The starting design was a 65-residue helical minibinder directed at a PIN domain-containing protein from Sphingobacteriaceae.

Target sequence: MSGNVIFDTNIVIYLSKKLLAPEKVFTENIMYSISIISKMELLGYAFNSNLEENYISDLIDSLNVVPLNDAVVNMTISIRKNNRIKLPDAIIYATAQVMNGKLLTNNISDFEKLNGSVELFNPLNS

Starting binder sequence: MSRELTEEELERAKRELARLLAEGKRLRREISRNPGSGEAIRANARLIRVLRAALRYYRAVADAE

Backbone model:
């Protein structure tokens, strides 16, 4: 068993919008994580529905929330020095890199231009 | 979101939850033979929590409509 998957912030939103079914995204023997940046974006967002907001909170509680530790910070700095990328995206990609994980995102194009080894997957393409 | 779609989502989540519960029992029966089973058991438990959260949400949405 092993494997790491990091969600882009929007993947969690797609779960709450029912654009992704959790049984099609979550598989066995995988650790599912988000960056602390994604937690801040999700819980700082003004949702129109308390039901949706509560579900997002429950989802976050079930995920591994990765802090901005030294490894992530140093990797983010390296990525930003070598690429034109927004800081939140660089942090998310760096998190996946540090964990040797796959990054789930609906915005493959923004991450493809990075010169790195992180596998990208768009779960909305089925 | 229609009530029929919510009921389908509930049924899918229930089926997957049942499968994950059975898999958890299998993993625990095999723990002495498989040194890595602890990690798999924890991953399985997280998935069970995700599906339970989804069921709570889907039921709440259905009840609100």
């Amino acid at each position: 068993m092993s494997g790491n998957v990091i969600f882009d912030t929007n993947i969690v939103i797609y779960l709450s919008k029912k654009l992704l079914a959790p049984e099609k995204v979550f598989t066995e023997n995988i650790m599912y994580s988000i960056s602390i940046i994604s937690k801040m974006e999700l819980l700082g967002y003004a949702f129109n529905s308390n039901l949706e907001e509560n579900y997002i909170s429950d989802l976050i509680d079930s995920l591994n929330v990765v802090p901005l530790n030294d490894a992530v910070v140093n990797m983010t700095i390296s990525i930003r020095k070598n690429n034109r990328i927004k800081l939140p995206d660089a942090i998310i990609y760096a998190t996946a890199q540090v964990m040797n994980g796959k990054l789930l995102t609906n915005n493959i194009s923004d991450f493809e231009k990075l010169n790195g080894s992180v596998e990208l997957f768009n779960p909305l393409n089925s | 979101m229609s009530r029929e779609l919510t009921e389908e989502e509930l049924e899918r989540a229930k089926r997957e939850l049942a499968r994950l519960l059975a898999e958890g029992k299998r993993l625990r029966r095999e723990i002495s033979r498989n040194p890595g089973s602890g990690e798999a058991i924890r991953a399985n438990a997280r998935l069970i929590r995700v599906l339970r959260a989804a069921l709570r949400y889907y039921r709440a949405v259905a009840d609100a409509e």

All structures and binding effects were computed rather than measured, and may be mistaken. The binder's second helix made most of the contact: Leu47 and Val50 rested on target Phe26, Ala53 and Ala54 on target Tyr55, and Tyr57 lay against target Ser16, Leu51, Glu52 and Tyr55. Salt bridges joined binder Glu9, Arg12, Arg19 and Arg56 to target Lys18, Glu23, Glu28 and Asp58, respectively. Each trial mutated the best design so far, termed the reference.

## Trial 1

Glu65→Gln was examined first, and predicted binding was enhanced. Neither side chain at the binder's C-terminus held a steady contact. Elsewhere, binder Arg3 and Leu5 replaced Met1 and Glu9 against target Lys18, which does not clearly explain the gain. The variant became the reference.

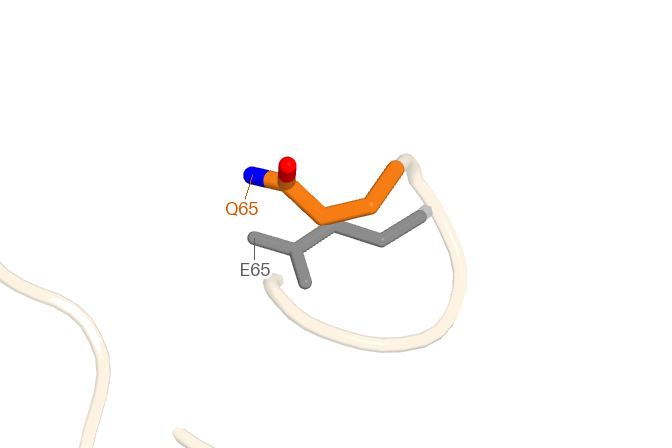
Glu65→Gln, with the old side chain gray, the new one orange and no target residue (blue in other close-ups) near enough to draw. Dashes in these pictures mark polar contacts in a single prediction; the description keeps to bonds found in a majority of the models.

## Trial 2

When the binder carried Arg12→His, its predicted affinity fell. This first-helix arginine had formed a salt bridge with target Glu23, whereas histidine merely touched it. The shorter, mostly neutral side chain probably could not replace the charge pairing, and the reference was kept.

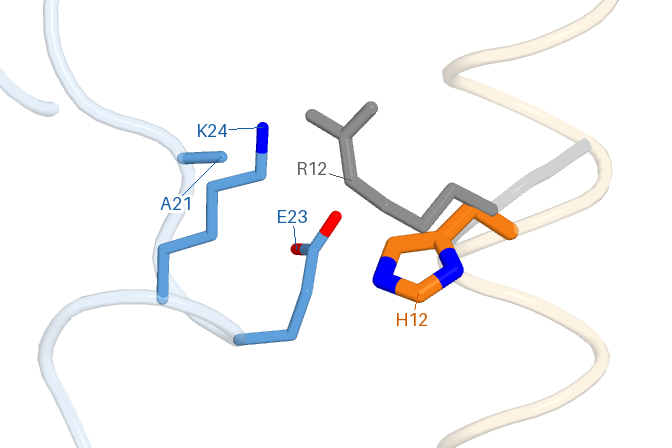
Arg12→His beside target Ala21, Glu23 and Lys24.

## Trial 3

Arg12→Leu/Ala13→Gln/Ala60→Leu, compared with the reference, was predicted to reduce affinity sharply. The variant could not be placed reliably and was discarded. Leu12 lacked the charge to pair with target Glu23, and Leu60 may have crowded target Leu51, where alanine had fitted.

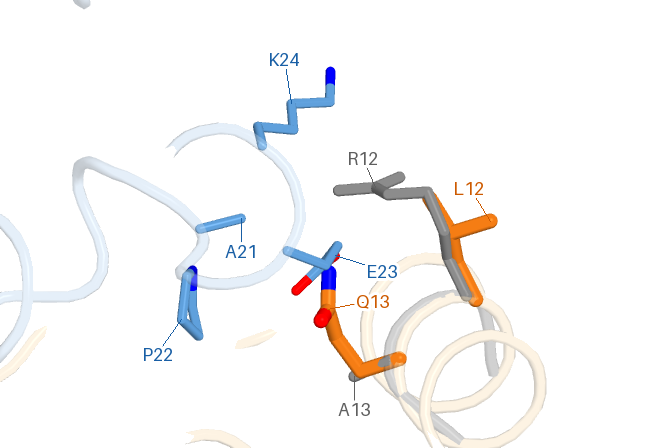
Arg12→Leu and Ala13→Gln, overlaid on the earlier pose, near target Pro22, Glu23 and Lys24.

## Trial 4

The binder was changed by Arg3→Tyr/Arg12→Asn/Arg46→Thr, and the modelled outcome was a decline. Tyr3 lay against target Lys18 and Leu19 without arginine's hydrogen bonds to Lys18. Asn12 gave up the salt bridge to target Glu23, while Thr46, like its predecessor, only grazed target Ser62. The lost polar bonds plausibly mattered, and the reference stood.

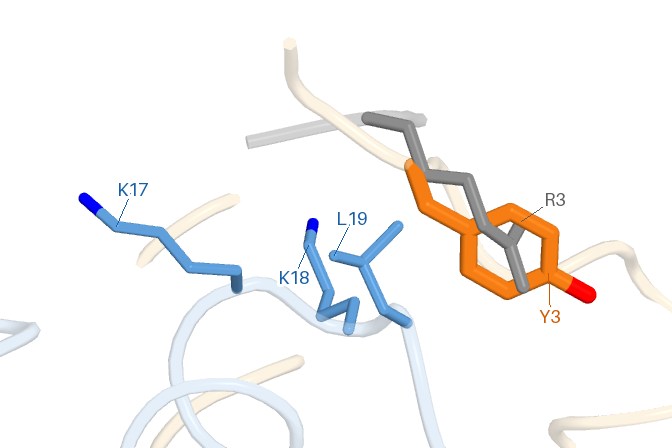
Arg3→Tyr beside target Lys17, Lys18 and Leu19.

## Trial 5

Arg46→Gln was tested alone, and computed binding improved. Where the second-helix arginine had only brushed target Ser62, glutamine settled against target Met31 and Tyr32 and hydrogen-bonded to the backbone of Tyr32 and Ser62. Its amide, both donor and acceptor, apparently suited this exposed backbone. Binder Arg49 also bonded to the Ser62 backbone and Ala43 reached target Asn29, although Arg3 and Leu5 left target Lys18. This became the reference.

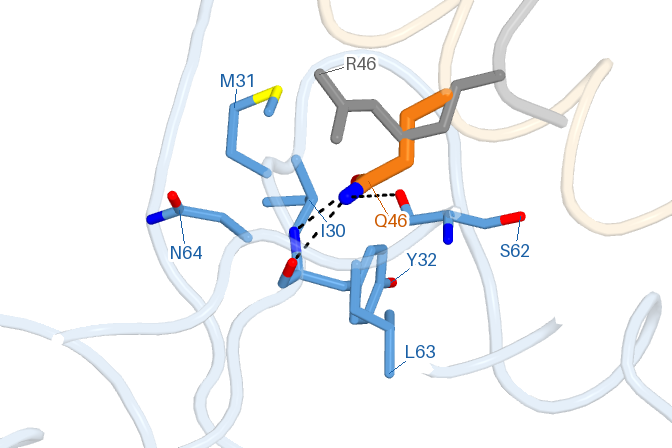
Arg46→Gln among target Met31, Tyr32, Ser62 and Leu63.

## Trial 6

With Glu23→Leu/Leu51→Phe/Tyr58→Phe, the binder's expected affinity dropped steeply. Leu23 touched target Glu23, Phe51 extended from target Pro22 to Glu23, and Phe58 stayed on target Lys18. Binder Arg12 lost its salt bridge, Arg19 switched from target Glu28 to Glu23, and Glu30 approached the like-charged target Glu28. This rearrangement of the first helix may have been costly, and the variant was dropped.

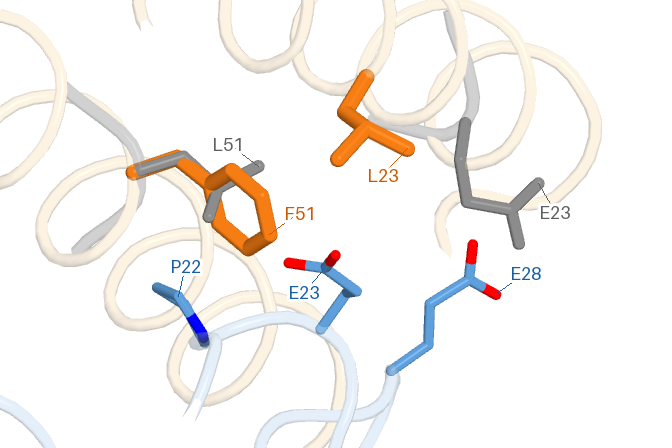
Leu51→Phe and Glu23→Leu near target Pro22, Glu23 and Glu28.

## Trial 7

Relative to the reference, Glu9→Asp/Glu16→Phe/Tyr58→Glu was predicted to weaken binding greatly. No dependable pose emerged, and the set was rejected. Binder Glu9 and Glu16 had made only glancing contacts, so removing the Tyr58 ring from target Lys18 was a plausible, though unisolated, cause.

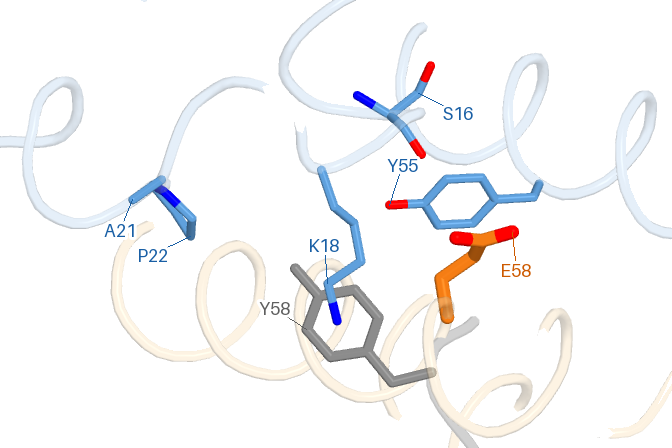
Tyr58→Glu near target Ser16, Lys18, Pro22 and Tyr55.

## Trial 8

The next change, Glu9→Tyr/Ala53→Gln/Tyr57→Met, brought a large predicted decline. The binder's placement became uncertain, and the reference was retained. Methionine could reproduce neither the broad ring of Tyr57 nor its hydrogen bond to the target's Ser16 backbone, and Gln53 may have been too bulky beside target Tyr55 and Asp58.

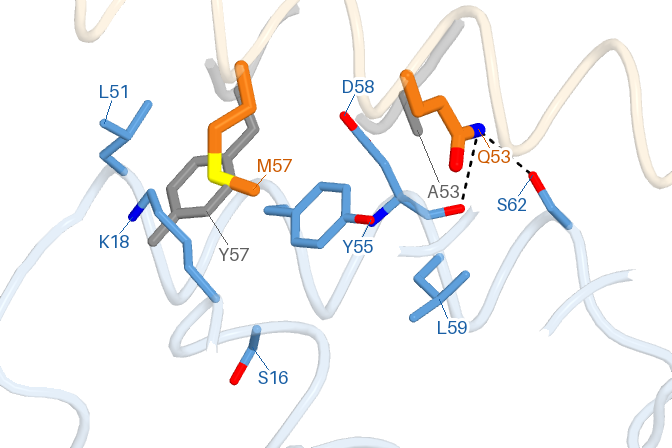
Tyr57→Met and Ala53→Gln near target Ser16, Leu51, Tyr55 and Asp58.

## Trial 9

Arg12→Pro/Leu20→Ile/Gln46→Met was examined, and modelled binding was greatly diminished. The binder adopted another pose, with none of these positions in steady contact. Proline tends to disrupt helices, and methionine lacks the amide with which Gln46 had bonded to the target backbone, so either could have contributed. The variant was set aside.

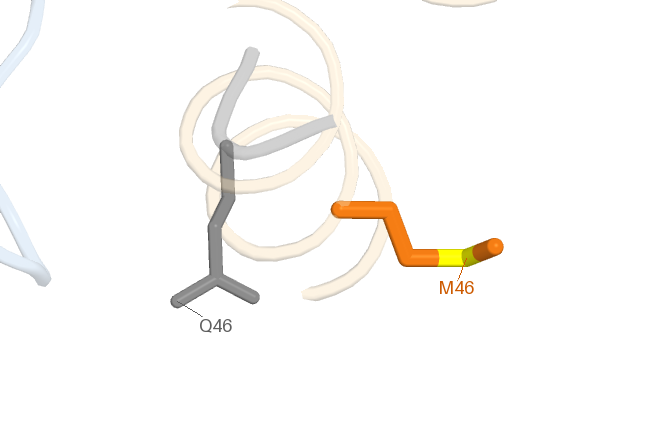
Gln46→Met, with the old binder overlaid on the new pose and no target residue close enough to show.

## Trial 10

Once the binder carried Thr6→Trp/Arg12→Tyr/Ala54→Ile, its computed affinity fell. Trp6 touched target Lys18 without threonine's hydrogen bond, and Tyr12 touched target Glu23 without a salt bridge. Ile54 reached target Pro22 as well as Tyr55, but binder Arg19 lost its pairing with target Glu28. Added packing seemingly did not repay the polar losses, and the reference remained.

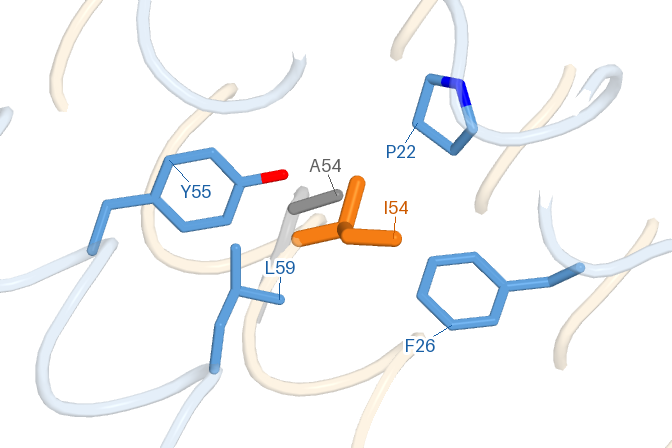
Ala54→Ile among target Pro22, Phe26, Tyr55 and Leu59.

## Trial 11

Glu9→Trp/Glu39→Leu/Val50→Gln was predicted to bind far more weakly than the reference. Trp9 met target Pro22, Leu39 lost a faint contact with target Met1, and binder Tyr57 parted from target Glu52. Gln50 still lay on target Phe26, but its amide probably suited that hydrophobic surface less than valine had. None was kept.

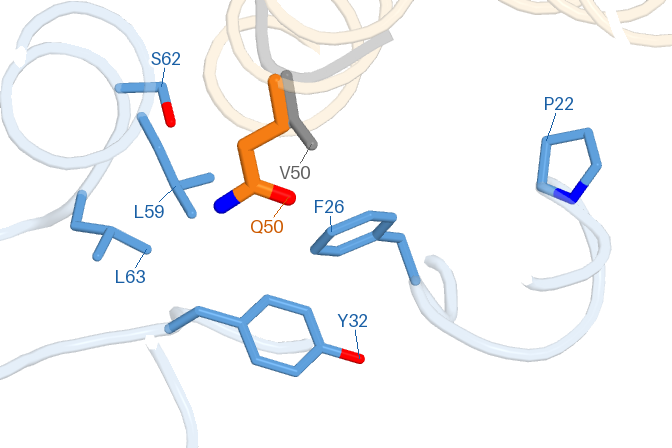
Val50→Gln among target Phe26, Tyr32, Leu59 and Leu63.

## Trial 12

A single change, Glu23→Leu, led to a decline in predicted binding. It removed an apparent repulsion from target Glu28, yet leucine found no steady partner. Binder Leu20 also left Glu28, and Arg49 lost its bond to the target's Ser62 backbone. The glutamate may have helped position the binder indirectly, and it was retained.

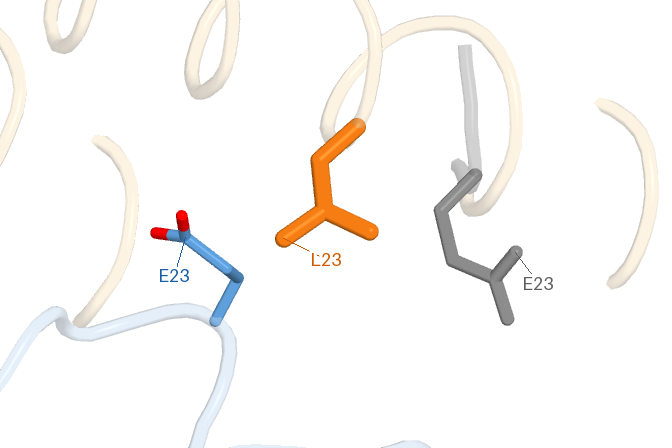
Binder Glu23→Leu near target Glu23, with the old binder overlaid on the new pose.

## Trial 13

Arg12→Phe/Leu51→Arg/Arg56→Glu was tested, and expected binding was much reduced. In an altered pose, Arg51 left target Pro22 for Phe26 and hydrogen-bonded to target Ser62. Phe12 and Glu56 made no steady contact, forfeiting the salt bridges to target Glu23 and Asp58. A negative charge facing Asp58 was probably unfavorable, and the variant was discarded.

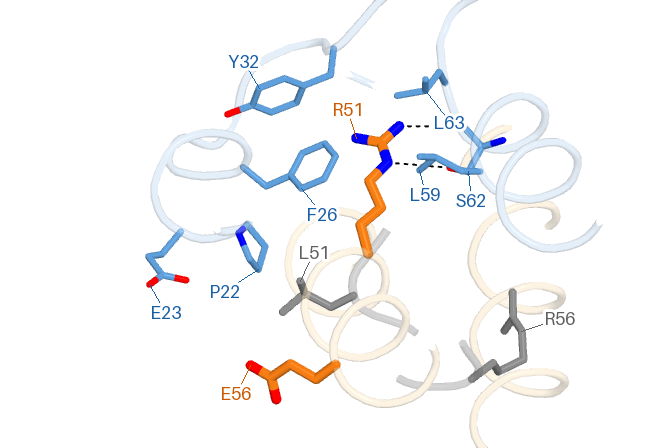
Leu51→Arg and Arg56→Glu, with target Pro22, Glu23, Phe26 and Ser62.

## Trial 14

With Arg12→Gly/Glu23→Asn/Tyr58→Val, the binder's modelled affinity fell sharply. The pose shifted, leaving Gly12 and Asn23 without stable partners and Val58 on target Ser16 and Tyr55 instead of Lys18. Losing both the arginine's charge and the aromatic ring may have unseated the binder. The reference was unchanged.

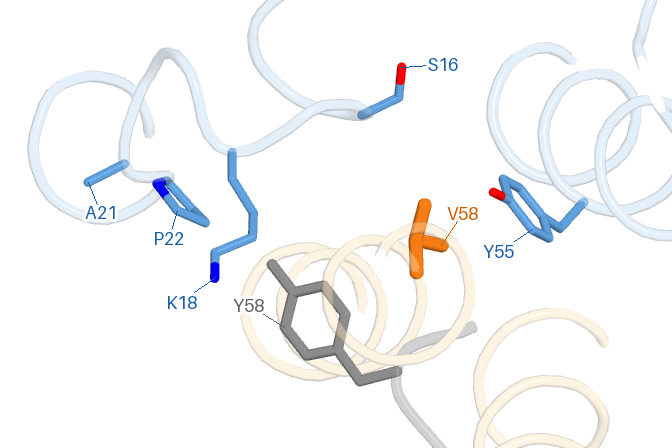
Tyr58→Val near target Ser16, Lys18 and Tyr55.

## Trial 15

Met1→Glu/Leu51→Phe/Val61→Ile, compared with the reference, was predicted to enhance affinity. Position 1 remained without steady contact. Phe51 covered target Glu23 as well as Pro22, and Ile61 rested on target Lys18, which valine had scarcely reached, although binder Leu20 left target Glu28. The larger hydrophobic side chains plausibly filled the interface better, but neither was tested alone. All three mutations entered the reference.

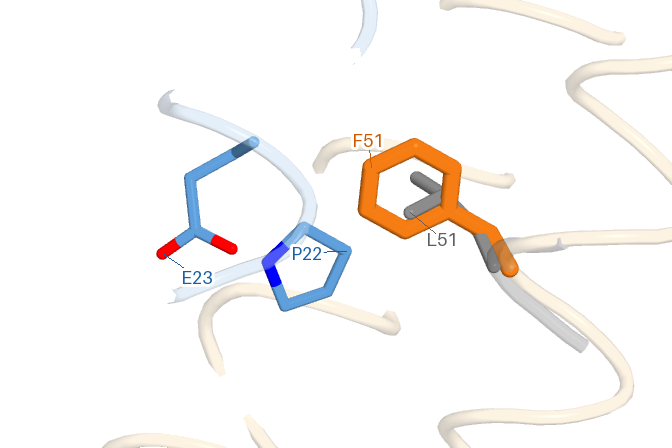
Leu51→Phe against target Pro22 and Glu23.

## Trial 16

The binder received Lys14→Glu/Tyr58→Phe/Ala62→Leu, with essentially no change in computed binding. Positions 14 and 62 stayed out of steady contact, while Phe58 kept target Lys18 and added Pro22, suggesting that the tyrosine hydroxyl was dispensable here. New backbone hydrogen bonds to target Asn29 may have offset the loss of binder Arg19's salt bridge. The reference was kept.

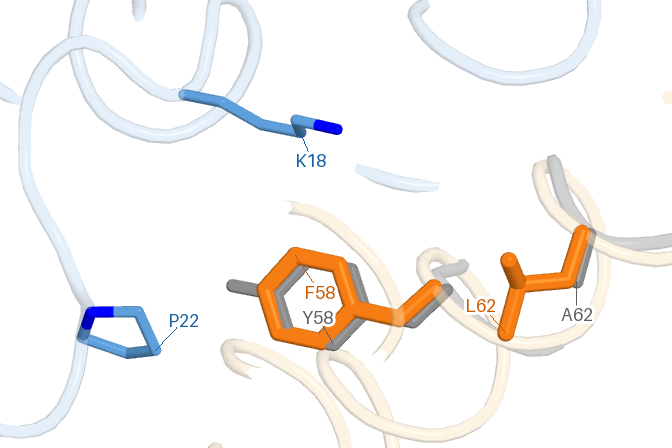
Tyr58→Phe and Ala62→Leu near target Lys18 and Pro22.

## Trial 17

Glu23→Leu was examined in the updated reference, and predicted binding was again diminished. Leucine made no lasting contact, and the pose changed. The contacts did not explain why a glutamate near target Glu28 was preferable, but it stayed.

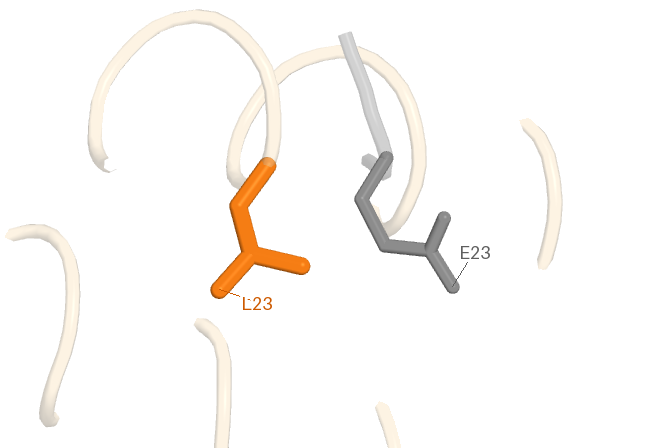
Glu23→Leu, with the old binder overlaid on the new pose and no target residue within drawing range.

## What the target favored

The best design, from trial 15, carried Met1→Glu/Arg46→Gln/Leu51→Phe/Val61→Ile/Glu65→Gln. It had a confidently modelled interface and was predicted to bind far better than the start.

Final binder sequence: ESRELTEEELERAKRELARLLAEGKRLRREISRNPGSGEAIRANAQLIRVFRAALRYYRAIADAQ

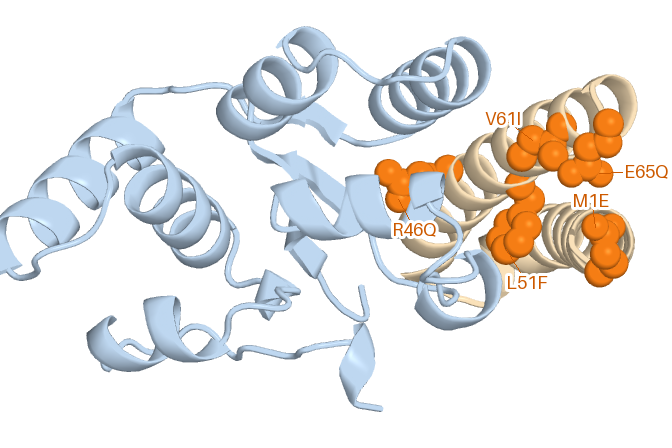
The final complex, with the target pale blue, the binder pale orange and the mutated side chains as orange spheres.

The predictions favored a largely hydrophobic second helix: Leu47 and Val50 on target Phe26, Phe51 on target Pro22, Tyr57 between target Ser16 and Tyr55, and an aromatic residue at 58 with Ile61 on target Lys18. Alanines suited binder positions 53, 54 and 60, although larger residues were tried there only in combinations.

Around this core, the models favored an amide at binder position 46 for the backbone of target Tyr32 and Ser62, and arginines at 12, 19 and 56 facing target Glu23, Glu28 and Asp58. They argued against replacing binder Arg12, against leucine in place of binder Glu23 despite its nearby like charge, and, less directly, against removing the rings at 57 and 58 or placing polar side chains at 50 and 51.